Student: The target is a CGCGG family rSAM-modified RiPP protein from Bacilli, or possibly one domain of it. Its site is a mostly helical surface that mixes charged, polar and hydrophobic residues, and the binder is an antibody Fv.

Target sequence: MGNWSANLETEEYAADRNLILNDSVEAILETNPGNFVNLAVSEAHGNPDAYLVPFLEERFGTSIRIQFIDQCGCGGYVYRVFRQSAAM

Starting design: VH: QVQLVQSGAEVKKPGASVKVSCKASGYTFDLPQANWVRQAPGQGLEWMGEIYLKSGNAYYDEKFQGRVTMTRDTSISTAYMELSRLRSDDTAVYYCARYSLRKSYTLEYWGQGTTVTVSS VL: DIQMTQSPSFLSASVGDRVTITCRASQSIYKYLAWYQQKPEKAPKRLIYKASTLDSGVPSRFSGSGSGTEFTLTISSLQPEDFATYYCQQYYPFEWTFGQGTKLEIK

How should I read the comparisons?

Tutor: The structures and the effects on binding are all computed predictions, not measurements. Binder residues are called heavy or light, and numbering runs sequentially along each chain.

Student: What does heavy Y52R/light Y30I do?

Tutor: Heavy Y52 rests against target E58 and R59, and light Y30 against target L19. This design is predicted to bind much more weakly than the start. No reliable pose emerges, so contacts cannot show which change is responsible.

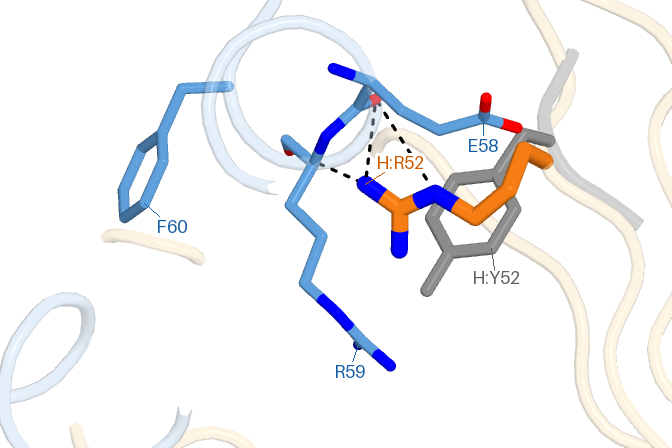
Heavy Y52R is shown with target E58, R59 and F60, with the old side chain gray, the new one orange and target residues blue. Only one of the repeated predictions is pictured each time, with dashes for its possible hydrogen bonds; the text goes by what most predictions agree on, which may be fewer bonds.

Student: And light Y30K alone?

Tutor: Replacing the ring that covers target L19 is expected to hurt greatly. The pose is uncertain, but a charged lysine is plausibly a poor partner for leucine.

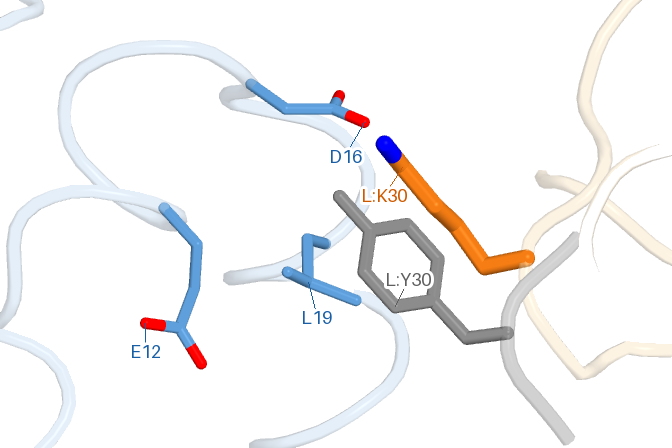
Light Y30K is shown with target E12, D16 and L19.

Student: What about heavy Y52R/Y99F?

Tutor: Heavy Y52 lies on target E58 and R59, and heavy Y99 hydrogen-bonds to that arginine. The pair is predicted to diminish binding sharply, with no dependable pose. Arginine may repel target R59, while phenylalanine lacks the bonding hydroxyl.

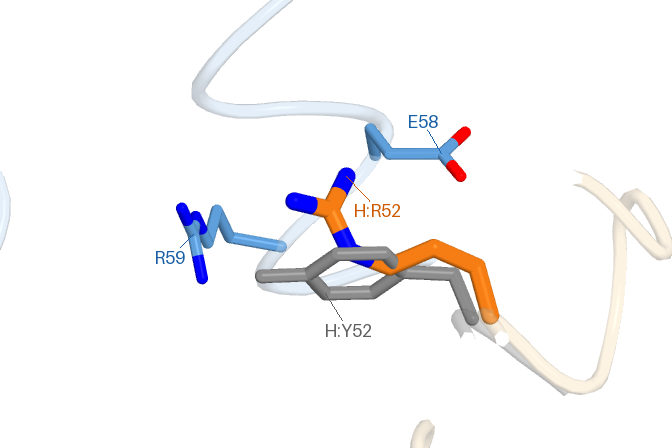
Heavy Y52R is shown with target E58 and R59.

Student: How does heavy Y27A/D30R compare?

Tutor: Heavy Y27 only grazes target A86, A87 and M88, and heavy D30 has no steady partner. Predicted binding is about the same, so the start stays. The arginine leans on target M88 but sits near the like charge of target R83, and heavy F29 leaves target S63. These effects may cancel or simply matter little.

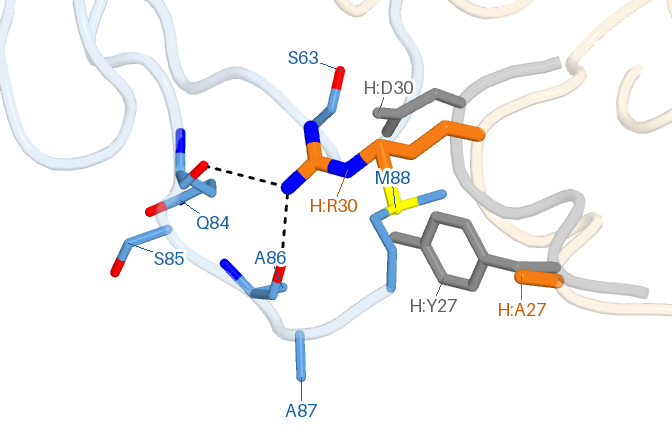
Heavy Y27A/D30R is shown with target S63, Q84, S85, A86, A87 and M88.

Student: What happens with heavy Y52K/Y59H?

Tutor: Both tyrosines lie against target E58, with heavy Y59 hydrogen-bonding to it and heavy Y52 also meeting target R59. The changes are expected to hurt. Weaker packing around that glutamate is a possible cause, though there is no trustworthy pose to check.

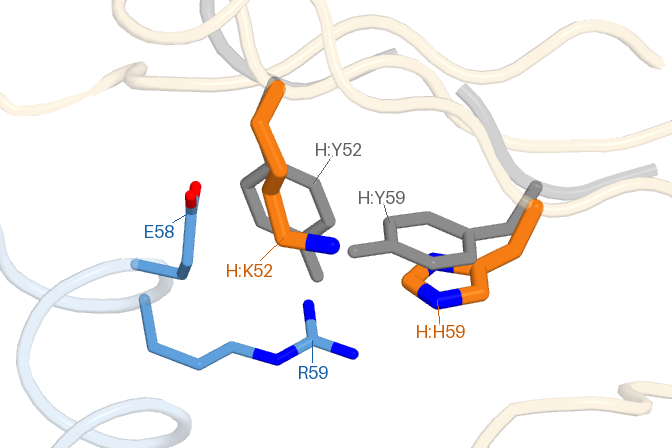
Heavy Y52K/Y59H is shown with target E58 and R59.

Student: And heavy D30N?

Tutor: The aspartate makes no lasting target contact. Its replacement is expected to leave binding essentially unchanged and is not kept. Asparagine merely brushes target S63, suggesting that charge matters little here.

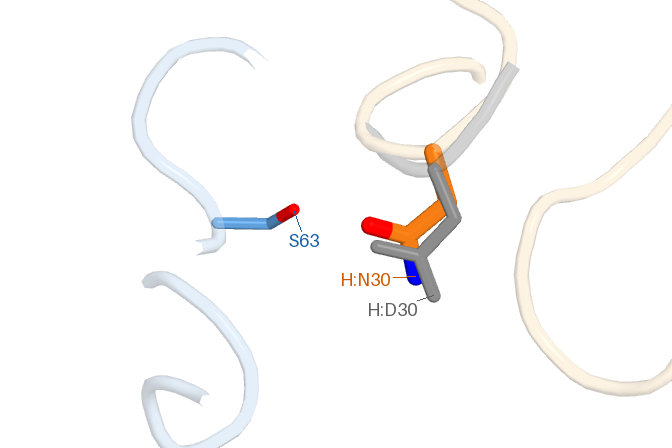
Heavy D30N is shown with target S63.

Student: What about heavy N57L/light P93G?

Tutor: Heavy N57 hydrogen-bonds to target E58, and light P93 sits against target N18. The design is predicted to bind far more weakly, and its pose is unresolved. Leucine cannot supply that bond, and glycine may loosen the light loop, so either could contribute.

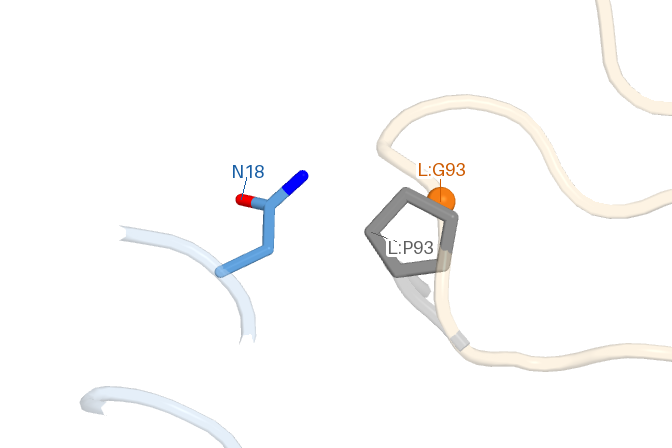
Light P93G is shown with target N18.

Student: How does heavy Y52E/light F94Y fare?

Tutor: Heavy Y52 contacts target E58 and R59, while light F94 nestles against target L21 and F55. The pair is predicted to diminish binding greatly. Without a reliable pose the reasons are guesses: glutamate may repel target E58, and the added hydroxyl may suit the hydrophobic patch poorly.

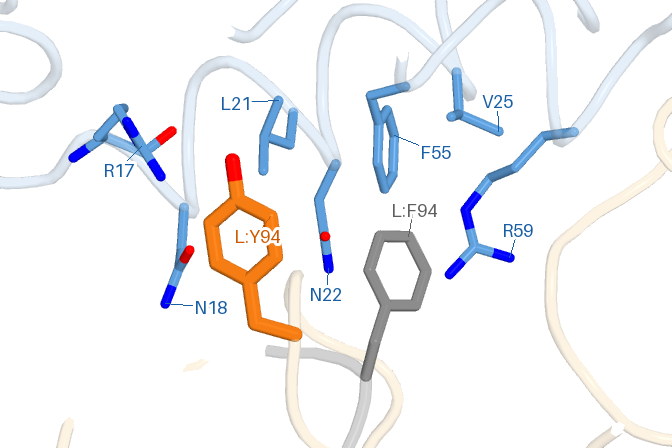
Light F94Y, laid onto the earlier design's pose, is shown with target R17, N18, L21, N22, V25, F55 and R59.

Student: What does heavy R102L do?

Tutor: This arginine in the third heavy binding loop skims target L29, R83 and M88. The change is predicted to boost binding greatly, and this design becomes the running best. Heavy L102 hydrogen-bonds through its backbone to target R83. Removing a positive charge probably lets the loop settle beside that arginine.

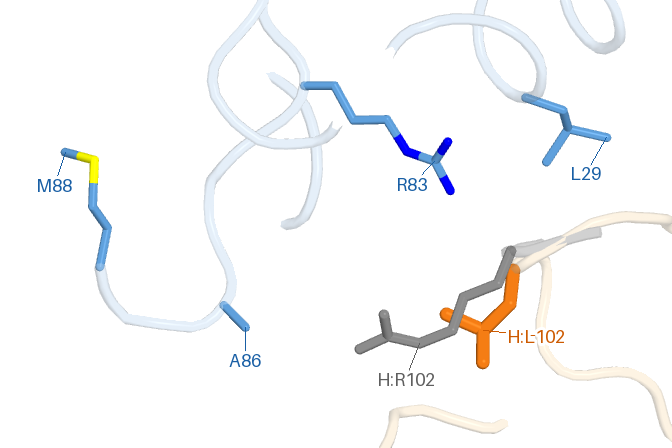
Heavy R102L is shown with target L29, R83, A86 and M88.

Student: On that background, what about heavy Y52F/Y105S?

Tutor: Here heavy Y52 lies on target E58 and R59, hydrogen-bonding to the latter. Heavy Y105 bonds to target N22 and covers target V25 and L29. The design is predicted to bind more tightly, so both changes carry forward. Phenylalanine keeps the packing, suggesting the hydroxyl is dispensable, while serine only grazes target V25, E26 and L29. The contacts do not explain the gain or assign it to either change.

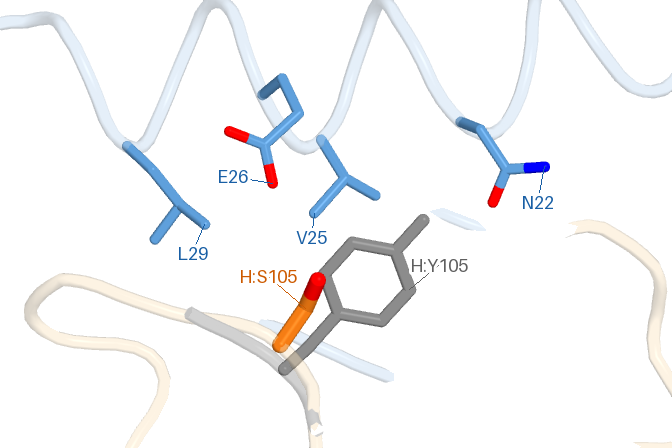
Heavy Y105S is shown with target N22, V25, E26 and L29.

Student: And heavy S104Y/light Y32R?

Tutor: Heavy S104 just reaches target L29. Light Y32 rests on target N22 and E26, and hydrogen-bonds to target D23 and the backbone of target N22 and D23. The pair is expected to hurt badly, and no clear pose emerges. Losing that network could be the cause, as could crowding from the new tyrosine.

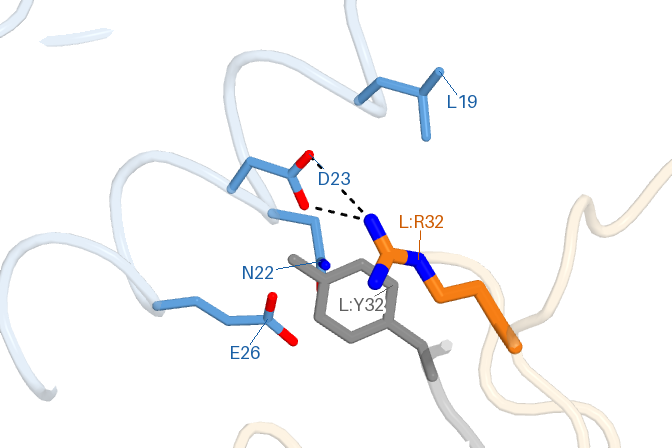
Light Y32R is shown with target L19, N22, D23 and E26.

Student: What happens with heavy K54N/light P93S?

Tutor: Both contacts are marginal, heavy K54 with target T62 and light P93 with target N18 and N22. The pair is expected to help and joins the running best. The asparagine brushes target G61 and the serine target N18, while light Y92 gains a backbone hydrogen bond to target N18. Replacing proline may let its neighbor adjust, but neither change is tested alone.

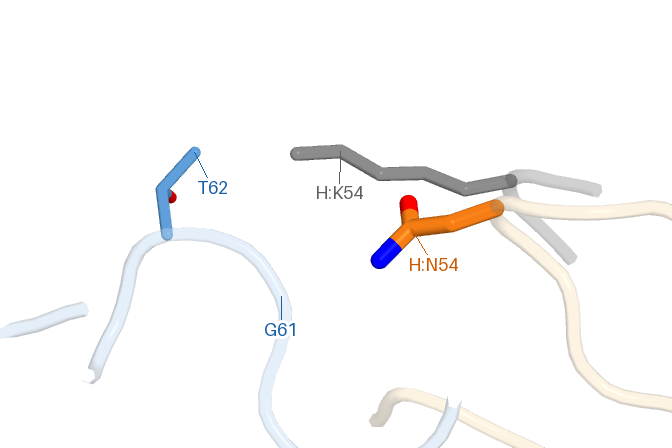
Heavy K54N is shown with target G61 and T62.

Student: How about heavy F52S/light S93L?

Tutor: Heavy F52 spans target E58 and R59, and light S93 lightly touches target N18. This design is predicted to bind much more weakly. The new serine contacts target E58 and bonds to its backbone, and leucine rests on target N18. However, heavy Y59 loses target E58, and heavy S52 and L101 do not pack against target R59, although heavy P32, Q33 and Y99 now reach it. The ring may organize this patch, though the leucine could share the blame.

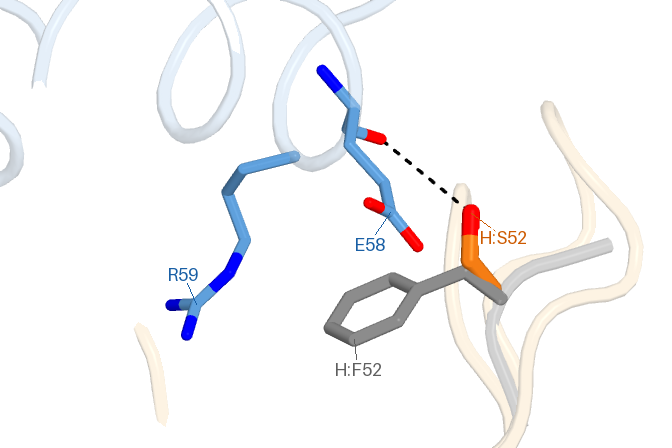
Heavy F52S is shown with target E58 and R59.

Student: What does heavy Y59K/light Y32H do?

Tutor: Heavy Y59 packs against and bonds to target E58, and light Y32 holds target N22 and D23. The pair is predicted to diminish binding steeply. Lysine finds no steady partner, and heavy S55 also lets go of target E58. Histidine bonds to target N22 and meets target E26 but loses target D23. New contacts elsewhere, including a salt bridge from heavy E50 to target R59, apparently cannot compensate.

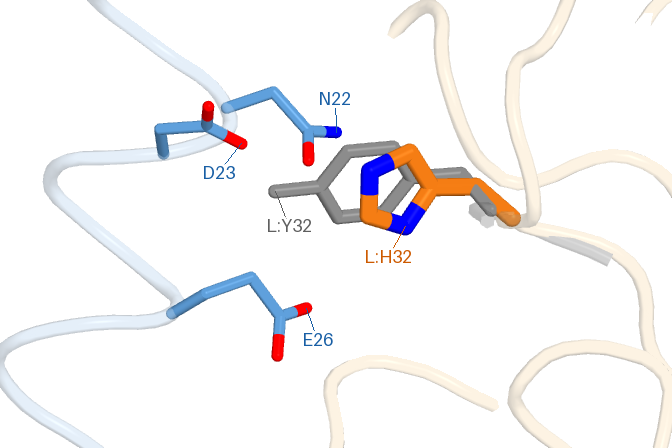
Light Y32H is shown with target N22, D23 and E26.

Student: And heavy N54F/light K50R?

Tutor: Heavy N54 grazes target G61, and light K50 lies along target E26 in a salt bridge. Predicted binding is about level, so neither change is kept. Phenylalanine settles against target R59, F60 and G61, while arginine retains the bridge without the packing. A gain and a loss may offset each other.

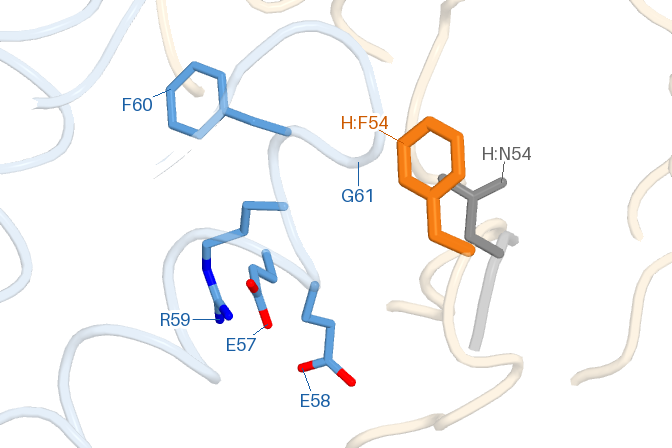
Heavy N54F is shown with target E57, E58, R59, F60 and G61.

Student: What does light Y30K do on this background?

Tutor: The tyrosine still covers target L19, and the change is expected to hurt greatly. Lysine reaches that leucine too, but light Y92 loses hydrogen bonds with target N18 and L19 and its packing against target N22. The ring at light 30 may help position light Y92.

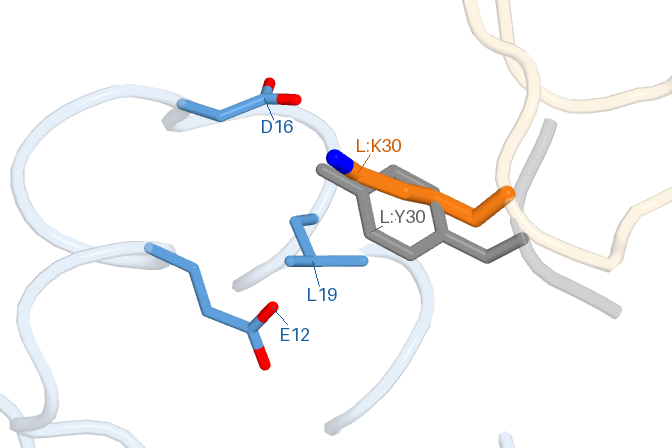
Light Y30K is shown with target E12, D16 and L19.

Student: And light Y30L?

Tutor: This replaces the same ring on target L19, and the design is predicted to bind far more weakly. Leucine hardly reaches that residue. Light Y92 loses its packing there and its bond to target N18, and light Y32 loses its bond to the backbone of target D23. Hydrophobicity alone seems insufficient without the tyrosine's reach and shape.

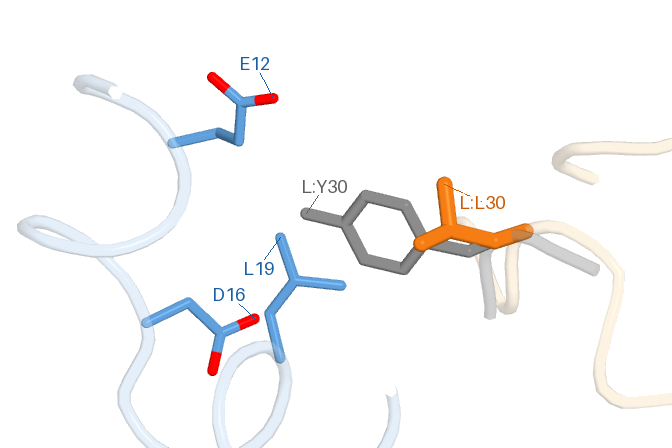
Light Y30L is shown with target E12, D16 and L19.

Student: Which design is best overall?

Tutor: The one carrying heavy Y52F/K54N/R102L/Y105S and light P93S. It is predicted to bind far more tightly than the start, with a confidently modelled interface.

Final design: VH: QVQLVQSGAEVKKPGASVKVSCKASGYTFDLPQANWVRQAPGQGLEWMGEIFLNSGNAYYDEKFQGRVTMTRDTSISTAYMELSRLRSDDTAVYYCARYSLLKSSTLEYWGQGTTVTVSS VL: DIQMTQSPSFLSASVGDRVTITCRASQSIYKYLAWYQQKPEKAPKRLIYKASTLDSGVPSRFSGSGSGTEFTLTISSLQPEDFATYYCQQYYSFEWTFGQGTKLEIK

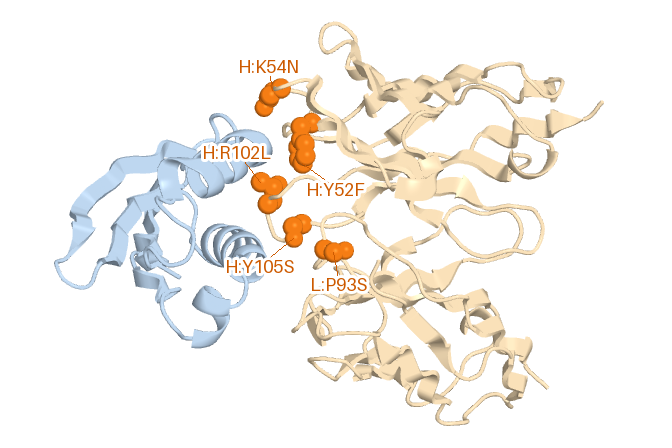
The final complex is shown with the target pale blue, the binder pale orange and side chains that differ from the start as orange spheres.

Student: What does this target want from a binder?

Tutor: The predictions favor aromatic packing supported by hydrogen bonds on two helical patches. At one, a ring at heavy 52 lies over target E58 and R59, while heavy S55, N57 and Y59 offer neutral polar groups to the glutamate. At the other, light Y30, Y32 and Y92 together engage target N18, L19, N22 and D23, plus nearby target D16. A positive side chain at light 50 pairs with target E26.

They also favor leucine over arginine at heavy 102, beside target R83, the only gain traced to a single change. Next to it, hydrophobic heavy L101 meets target L29, R59 and F60. Serine is accommodated at heavy 105 and light 93, though each arrives with another change, and heavy 27, 30 and 54 appear tolerant.

The predictions argue most directly against lysine or leucine at light 30. On the less certain evidence of paired changes, they also disfavor charged or small residues at heavy 52 and giving up the hydrogen-bonding side chains of heavy N57, heavy Y59 and light Y32.